Nanobody mutants against the FMN reductase RutF

A loop arginine, touched by several parts of the starting nanobody at once, stands out at this site on the target, FMN reductase (NADH) RutF. Around it lie more arginines, aromatic residues on strands and a scattering of threonines. All structures and outcomes here are inferred from computational predictions, not measured.

Target sequence: MDISVNHAPHIIPVIDRQAFRDGMSRVGAAVHIITTAGVAGRAGFTATAVTSVSDDPPTVLVCLNRTGRTASVLTENQVFCVNTLAAAHQPLADVFAGRGGLAGEERFGHGEWDSLATGAPALVGALVAFDCRVVDFRPVATHQILIGQVEAVRLGPSQPALLYAERAYRQL

Starting binder: QLQLVESGGGLVQAGGSLRLSCTASGSSHLMGWFRQGPGKEREFVAVIPGYTGKTYYVDSVKGRFTISRDNAKNTLYLQMNSLKSEDTAVYYCAASYDEFGDAYYWGKGTRVTVSS

Predicted structure:
Amino acid sequence: MDISVNHAPHIIPVIDRQAFRDGMSRVGAAVHIITTAGVAGRAGFTATAVTSVSDDPPTVLVCLNRTGRTASVLTENQVFCVNTLAAAHQPLADVFAGRGGLAGEERFGHGEWDSLATGAPALVGALVAFDCRVVDFRPVATHQILIGQVEAVRLGPSQPALLYAERAYRQL
Amino acid sequence: QLQLVESGGGLVQAGGSLRLSCTASGSSHLMGWFRQGPGKEREFVAVIPGYTGKTYYVDSVKGRFTISRDNAKNTLYLQMNSLKSEDTAVYYCAASYDEFGDAYYWGKGTRVTVSS
Repeated sequence: MDISVNHAPHIIPVIDRQAFRDGMSRVGAAVHIITTAGVAGRAGFTATAVTSVSDDPPTVLVCLNRTGRTASVLTENQVFCVNTLAAAHQPLADVFAGRGGLAGEERFGHGEWDSLATGAPALVGALVAFDCRVVDFRPVATHQILIGQVEAVRLGPSQPALLYAERAYRQL
Repeated sequence: QLQLVESGGGLVQAGGSLRLSCTASGSSHLMGWFRQGPGKEREFVAVIPGYTGKTYYVDSVKGRFTISRDNAKNTLYLQMNSLKSEDTAVYYCAASYDEFGDAYYWGKGTRVTVSS
């Protein structure tokens, strides 16, 4: 096979999805609430698939399900805030994960929210808020990878972080 | 692709009980029940993560409905007691592979009619 010129599709065997999910459960991650506001309204969701990409320029990425309600709202608004949660925010993380039945705008009745540069809701008291503008996106399988350039950062009080590992909330 | 098949719907008098079942073709992180009444938007009823077992309910069904799941059988249940006419709806089983479900796979639904 000539790896320098690849004109044929690669067929990759699919491992067992439960094995993959079990593996991912061992990967501890910070818990965030990703929020957006704009012409399509306000929306937000709890997520762990967030990472730093670069500091030049300051850039993060977020993965979200393409068919989720928030994906269409965020795609239209083109801005988002990454609100990194403290352990004390666990009830709020449950709200933005859809637990307790609230959807859309109703979720923002929980927590205290303002904004920084883009208008996306920023959580008062989050460990950190990264306020971002979408600069790129890529659909991959069931999800989109959103690339956001950070327009503002707000540090909150130092306190234990909310993590998710082994299918449970943890704190550090 | 996750397939979900609901059963157990039917006609019941107010004050009565029904038990809904949903069999999934595979495992998932989050399972739940939603319902759509005549002329209404689909609304959340209850959800249960597979590994914590913590249950979440809409206020209008708390104390009357109980969600449970059998992970070995990939089966979700909804025990509905003290049924009211307002509970009349098509009940949909929902499941998500996402840990913090914002996107669901849906069953075709099972109809529950509560007569007064």

Residues are numbered sequentially along each chain, not by an antibody scheme. Each mutant is made from, and compared with, the incumbent, the best design so far.

Problem. Binder Tyr97 lies against Arg17 in a target helix and hydrogen-bonds to it. What does p.Tyr97Phe do?

Solution. The mutant is predicted to bind more weakly, so Tyr97 stays. No reliable pose emerges, but since only the hydroxyl is removed, that group probably contributes.

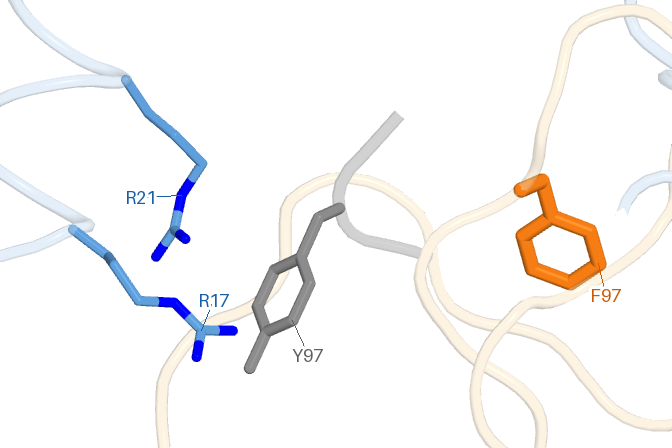
The change p.Tyr97Phe, overlaid on the earlier pose near target Arg17 and Arg21, with the old side chain gray, the new one orange and target residues blue. Only one of the repeated predictions is pictured each time, with dashes for its possible hydrogen bonds; the discussion ignores those that don't recur across predictions.

Problem. Binder Asp102 hydrogen-bonds to the backbone and side chain of Thr70 in a target loop. How does p.Asp102Leu fare?

Solution. It is expected to reduce affinity and is dropped. The complex cannot be placed with confidence. Leucine's side chain accepts no hydrogen bonds, which likely suits this polar loop poorly.

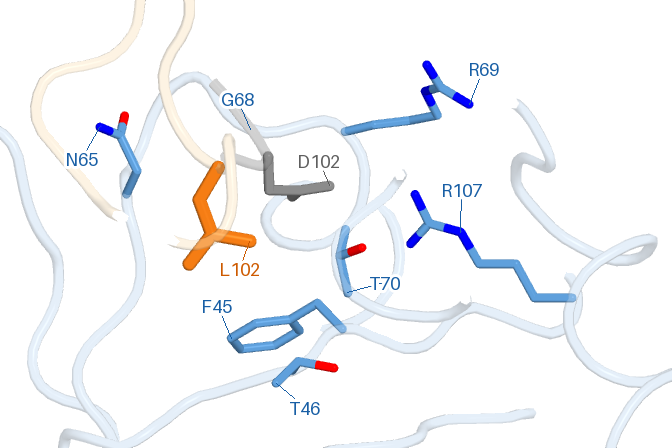
The change p.Asp102Leu, overlaid on the earlier pose near target Gly68, Arg69 and Thr70.

Problem. Binder Lys54 grazes target Asp94, while binder Phe100 nestles among target Thr46, Thr48, Ala97, Tyr164 and Tyr169. What follows from p.Lys54Phe/p.Phe100Asp?

Solution. The pair is inferior by the score and is not kept. Its pose is uncertain. Putting a charge in the ring's pocket is a plausible cost, though neither change is tested alone.

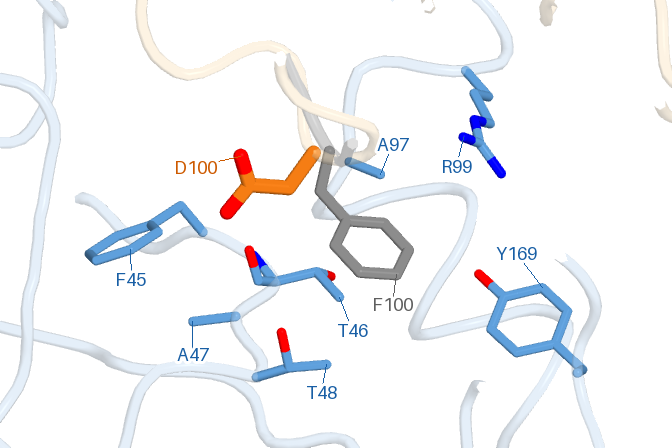
The change p.Phe100Asp, overlaid on the earlier pose among target Thr46, Thr48, Ala97 and Tyr169.

Problem. Binder His29 rests against Arg21 in a target helix. What is the effect of p.His29Asp?

Solution. This mutant is predicted to bind more tightly and becomes the incumbent. Asp29 forms salt bridges with target Arg21 and Arg167, so matching the patch's positive charge probably explains the gain.

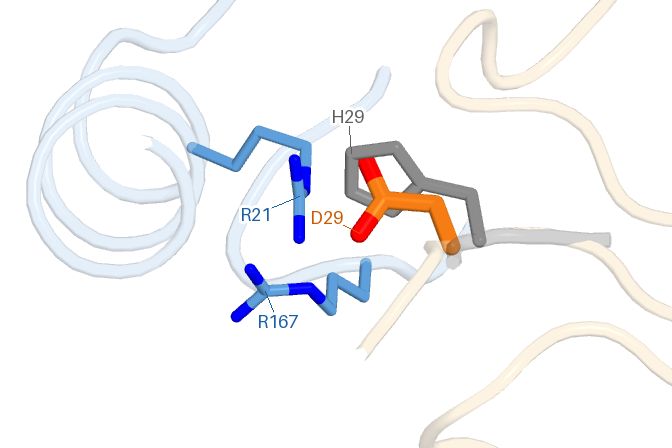
The change p.His29Asp beside target Arg21 and Arg167.

Problem. Binder Tyr56 lies against target Asp94 and Arg99, with a hydrogen bond to Asp94. How does p.Tyr56Ile compare?

Solution. It is far inferior by the score, and Tyr56 stays. There is no dependable pose, but branched isoleucine presumably cannot replace a flat, polar-tipped ring beside the arginine.

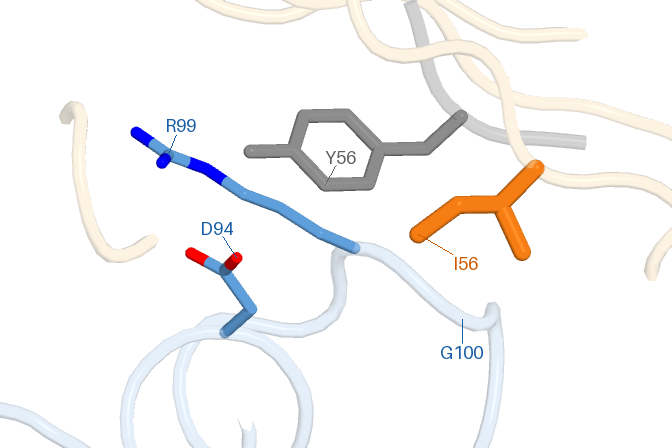
The change p.Tyr56Ile with target Asp94, Arg99 and Gly100.

Problem. Binder Ala103 sits against Asn65 on a target strand. What happens with p.Ala103Gln?

Solution. A large drop in affinity is expected, so alanine remains. The binding geometry is unresolved, and no contacts are available to explain the loss.

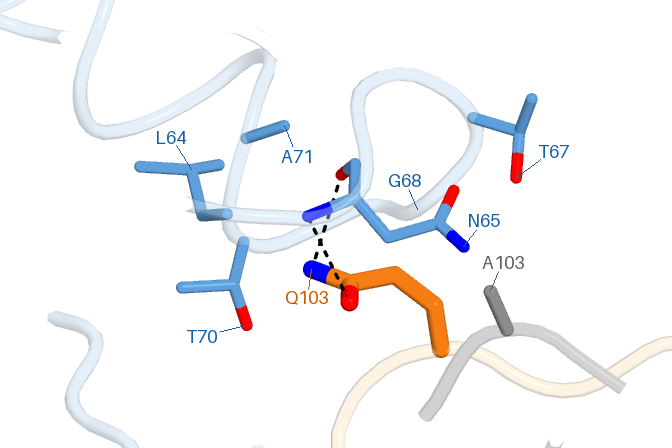
The change p.Ala103Gln near target Asn65, Thr67 and Thr70.

Problem. Binder Tyr56 still touches both target Asp94 and Arg99. What does p.Tyr56Lys bring?

Solution. Much weaker binding is predicted, and the incumbent stands. No trustworthy pose results. Lysine could in principle pair with the aspartate, but losing the ring may matter more.

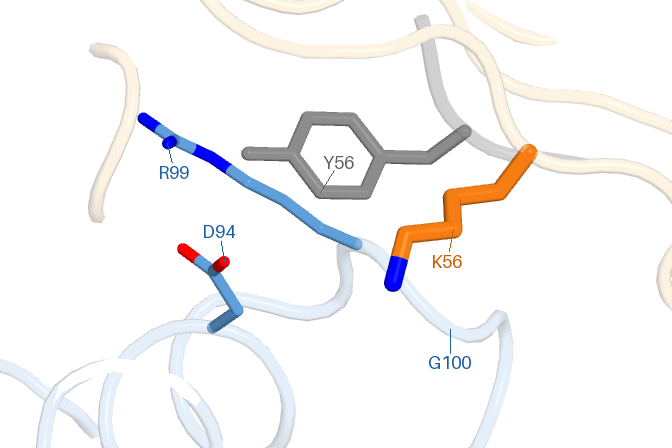
The change p.Tyr56Lys with target Asp94, Arg99 and Gly100.

Problem. Binder Asp29 pairs with target Arg21 and Arg167, while binder Asp98 now only brushes target Asn65 and His143. What of p.Asp29Tyr/p.Asp98His?

Solution. Together they are expected to reduce affinity sharply and are discarded. The pose is unreliable. Removing the salt bridges is a likely cause, although His98 may share the blame.

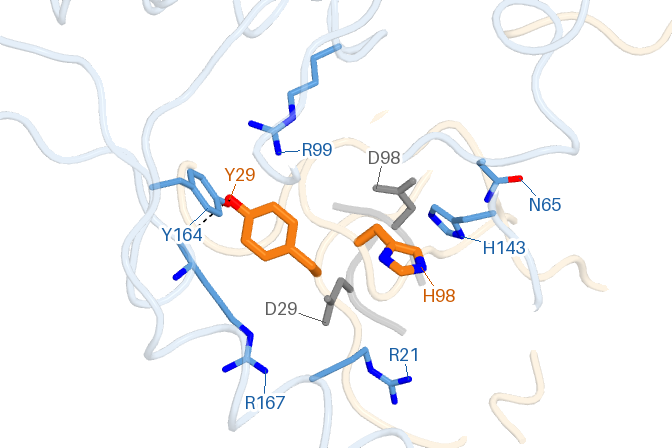
The changes p.Asp29Tyr/p.Asp98His with target Arg21, Asn65, His143 and Arg167.

Problem. In the incumbent, binder Pro49 lightly touches target Arg99, and binder Asp102 only skims target Gly68, Arg69 and Thr70. How does p.Pro49Leu/p.Asp102Glu fare?

Solution. It is superior by the score, and both changes carry forward. Glu102 lies against target Phe45 and Gly68 and hydrogen-bonds to the backbone and side chain of Thr70, while Leu49 still just grazes Arg99. Elsewhere, binder Glu99 gains contact with target Arg167, and binder Tyr56 loses its hydrogen bond to Asp94. The longer acid plausibly reaches the loop better, but its contribution cannot be separated from leucine's.

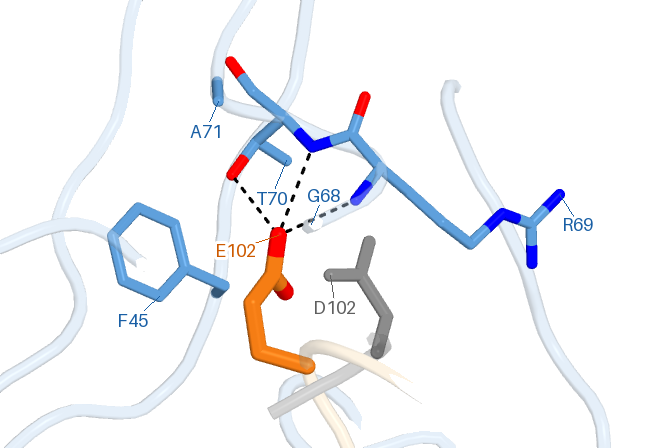
The change p.Asp102Glu beside target Phe45, Gly68 and Thr70.

Problem. Binder Tyr97 now leans on target Arg17 and Arg21, and binder Ala103 on target Asn65. What results from p.Tyr97Ala/p.Ala103Lys?

Solution. Predicted binding weakens, so neither is kept. Ala97 scarcely reaches Arg21, while Lys103 keeps the Asn65 contact and hydrogen-bonds to target Thr67, so a long side chain can fit there. Binder Glu102 loses its contacts with target Phe45, Gly68 and the Thr70 backbone. That shift and the missing ring may outweigh gains elsewhere, including a renewed salt bridge from binder Asp29 to target Arg167, which has lapsed in the incumbent.

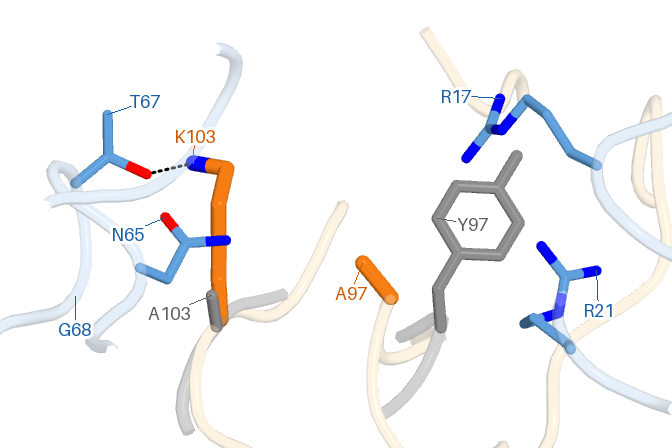
The changes p.Tyr97Ala/p.Ala103Lys with target Arg17, Arg21, Asn65 and Thr67.

Problem. Binder Asp29 forms a salt bridge with target Arg21, and binder Tyr56 rests on target Arg99. What does p.Asp29Tyr/p.Tyr56Glu do?

Solution. The mutant is far inferior by the score and is set aside, with no credible pose. The acid and the ring apparently cannot trade places, even though each faces an arginine.

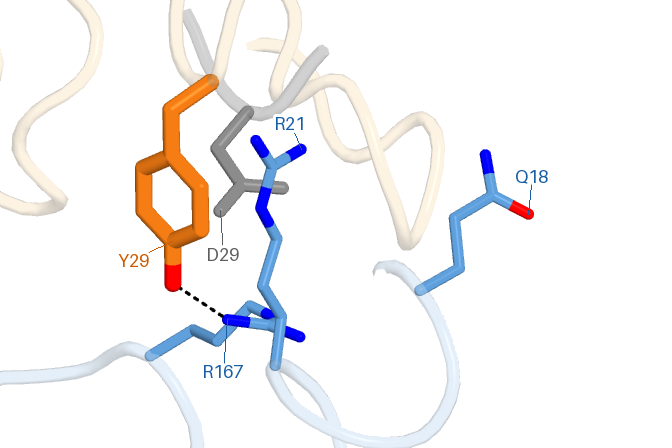
The change p.Asp29Tyr near target Gln18, Arg21 and Arg167.

Problem. Binder Tyr56 contacts target Arg99, and binder Tyr97 contacts target Arg17 and Arg21. How does p.Tyr56Thr/p.Tyr97Leu compare?

Solution. It is predicted to bind far more weakly, and both tyrosines stay. Thr56 still meets Arg99, but Leu97 hardly reaches its arginines, and binder Glu102 loses target Gly68 and its bond to the Thr70 backbone. Smaller side chains probably cover the arginines less well.

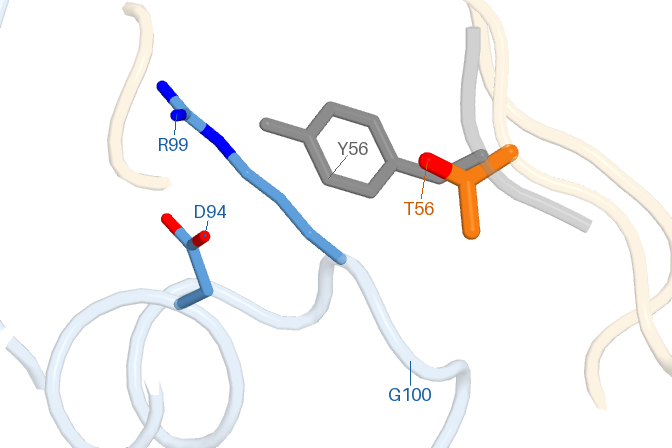
The change p.Tyr56Thr with target Asp94, Arg99 and Gly100.

Problem. Binder Tyr51 and Glu99 both touch target Arg167. Glu99 also lies against target Tyr164, hydrogen-bonds to it, and bonds through its own backbone to target Arg99. What follows from p.Tyr51Met/p.Glu99Leu?

Solution. Expected affinity falls steeply, and the incumbent holds. Met51 still touches Arg167. Leu99 keeps the backbone bond and rests on Tyr164, but loses the hydrogen bond to that tyrosine and the Arg167 contact. Among other shifts, binder Asp29 loses its salt bridge to target Arg21. These polar losses may be responsible, though each change's share is unknown.

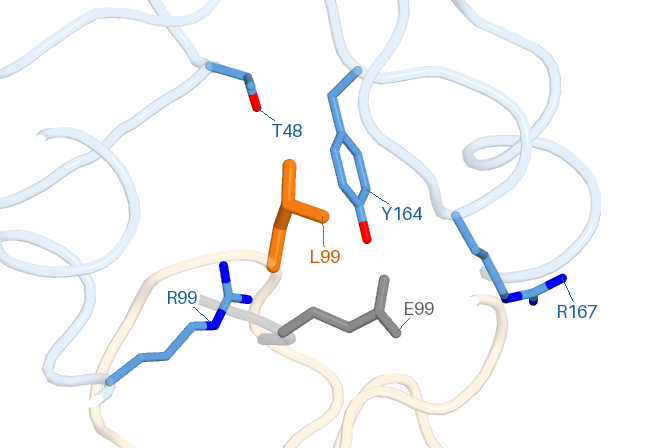
The change p.Glu99Leu among target Thr48, Arg99, Tyr164 and Arg167.

Problem. Binder Tyr97 lies along target Arg17 and Arg21, while binder Glu102 engages target Phe45, Gly68 and Thr70. What is the effect of p.Tyr97Lys/p.Glu102Asp?

Solution. By the score it is far inferior, and it is rejected. Lys97 leaves the arginines and hydrogen-bonds to target Thr67. Asp102 keeps Phe45 and the Thr70 side chain and makes a main-chain bond with target Arg69, while binder Glu99 loses its bond to target Tyr164. Charge repulsion at Lys97 and the shorter acid could both contribute.

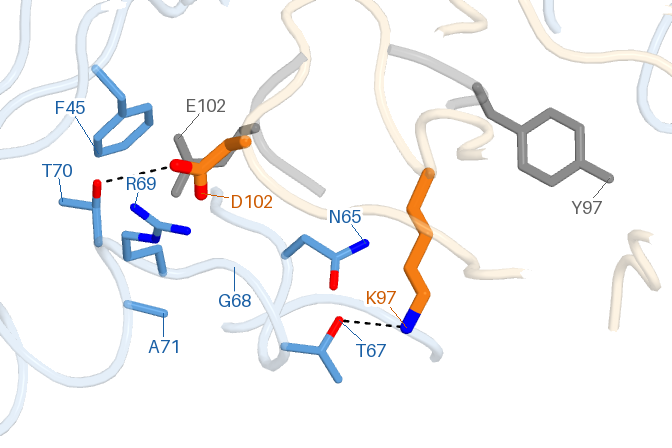
The changes p.Tyr97Lys/p.Glu102Asp with target Phe45, Thr67, Arg69 and Thr70.

Problem. Binder Tyr56 sits against target Arg99. What happens with p.Tyr56Arg?

Solution. The change is expected to reduce affinity greatly and is not adopted. No firm pose is found. Like charges may repel, but neutral isoleucine also does badly, so loss of the aromatic ring is the likelier common cause.

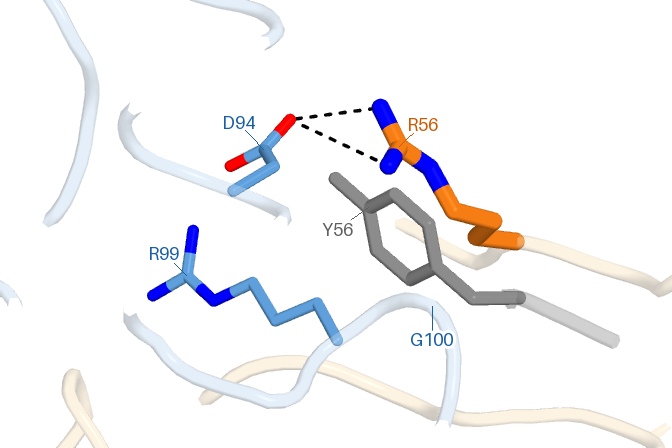
The change p.Tyr56Arg with target Asp94, Arg99 and Gly100.

Problem. Binder Gly50 makes no consistent contact with the target. How does p.Gly50Val fare?

Solution. It is expected to enhance affinity and gives a new incumbent. Val50 has no consistent target contact either, but binder Tyr51 gains a hydrogen bond to target Gln18, and binder Asp29 regains its salt bridge with target Arg167. The effect appears indirect, perhaps because valine restricts a backbone that glycine leaves flexible.

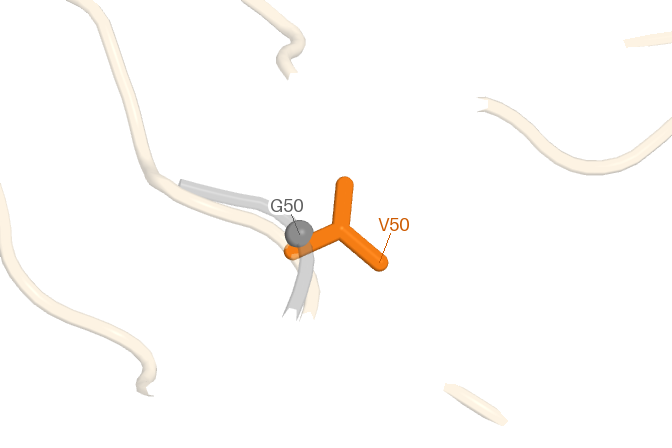
The change p.Gly50Val, with no target residue near enough to be drawn.

Problem. Binder Glu99 still hydrogen-bonds to target Tyr164 and Arg99 and touches target Arg167. What does p.Glu99Leu do alone?

Solution. Weaker binding is predicted, so glutamate stays. Leu99 retains only its packing against Tyr164, and binder Asp29 loses its bridge to Arg167. A hydrogen-bonding acid likely suits these positively charged surroundings better than a hydrocarbon does.

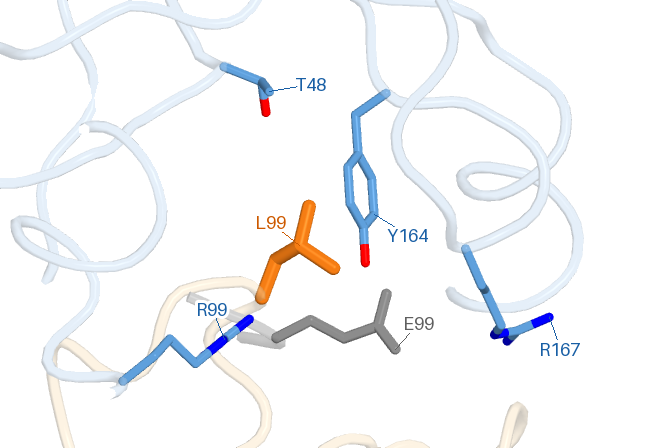
The change p.Glu99Leu beside target Arg99, Tyr164 and Arg167.

Problem. Binder Tyr51 bonds to target Gln18 and touches target Arg167, while binder Phe100 sits among target Thr46, Thr48, Ala97, Tyr164 and Tyr169. What results from p.Tyr51Phe/p.Phe100Thr?

Solution. The mutant is predicted to bind much more weakly and is dropped. Phe51 keeps Arg167 but loses the Gln18 bond, and Thr100 reaches only Thr46. The underfilled pocket is a probable cause, though the lost hydroxyl may add to it.

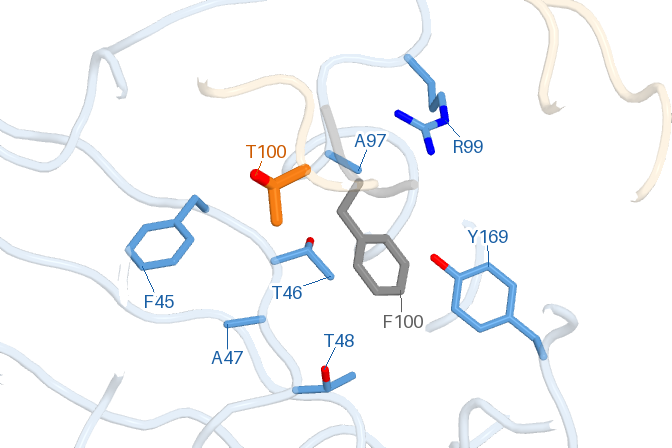
The change p.Phe100Thr among target Thr46, Thr48, Ala97 and Tyr169.

The best design overall carries p.His29Asp/p.Pro49Leu/p.Gly50Val/p.Asp102Glu. It is predicted to bind far more tightly than the start, with a confidently modelled interface.

Final binder: QLQLVESGGGLVQAGGSLRLSCTASGSSDLMGWFRQGPGKEREFVAVILVYTGKTYYVDSVKGRFTISRDNAKNTLYLQMNSLKSEDTAVYYCAASYDEFGEAYYWGKGTRVTVSS

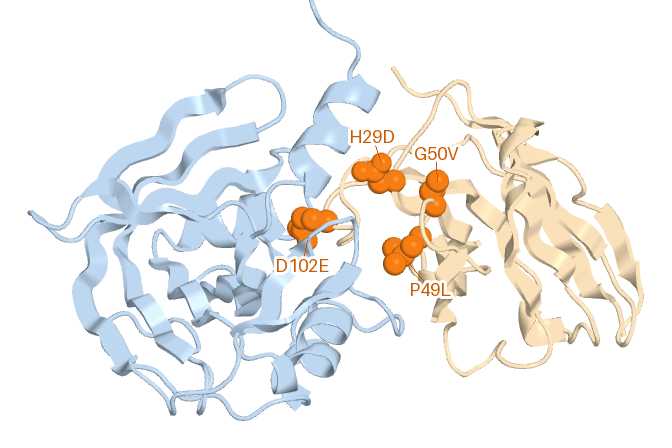
The whole final complex, with the target pale blue, the binder pale orange and side chains that differ from the start as orange spheres.

Against this arginine-rich site, the predictions favor a binder that combines well-placed acids with aromatic rings. The acids are Asp29, pairing with target Arg21 and Arg167, Glu99, bonding to target Tyr164 and Arg99, and Glu102, lying by target Phe45 and the Arg69 loop. The gain with Glu102 is seen only alongside binder Leu49, which ends up against target Arg99.

The favored rings are Tyr56 on target Arg99, Tyr97 on target Arg17 and Arg21 and, on the evidence of paired changes, Phe100 in the pocket by target Tyr164 and Tyr169 and Tyr51 by target Gln18 and Arg167. The predictions also prefer valine to glycine at binder position 50 and alanine to glutamine at 103. They disfavor replacing the acids with leucine or tyrosine, and replacing the rings with small, aliphatic or charged side chains, most clearly at position 56.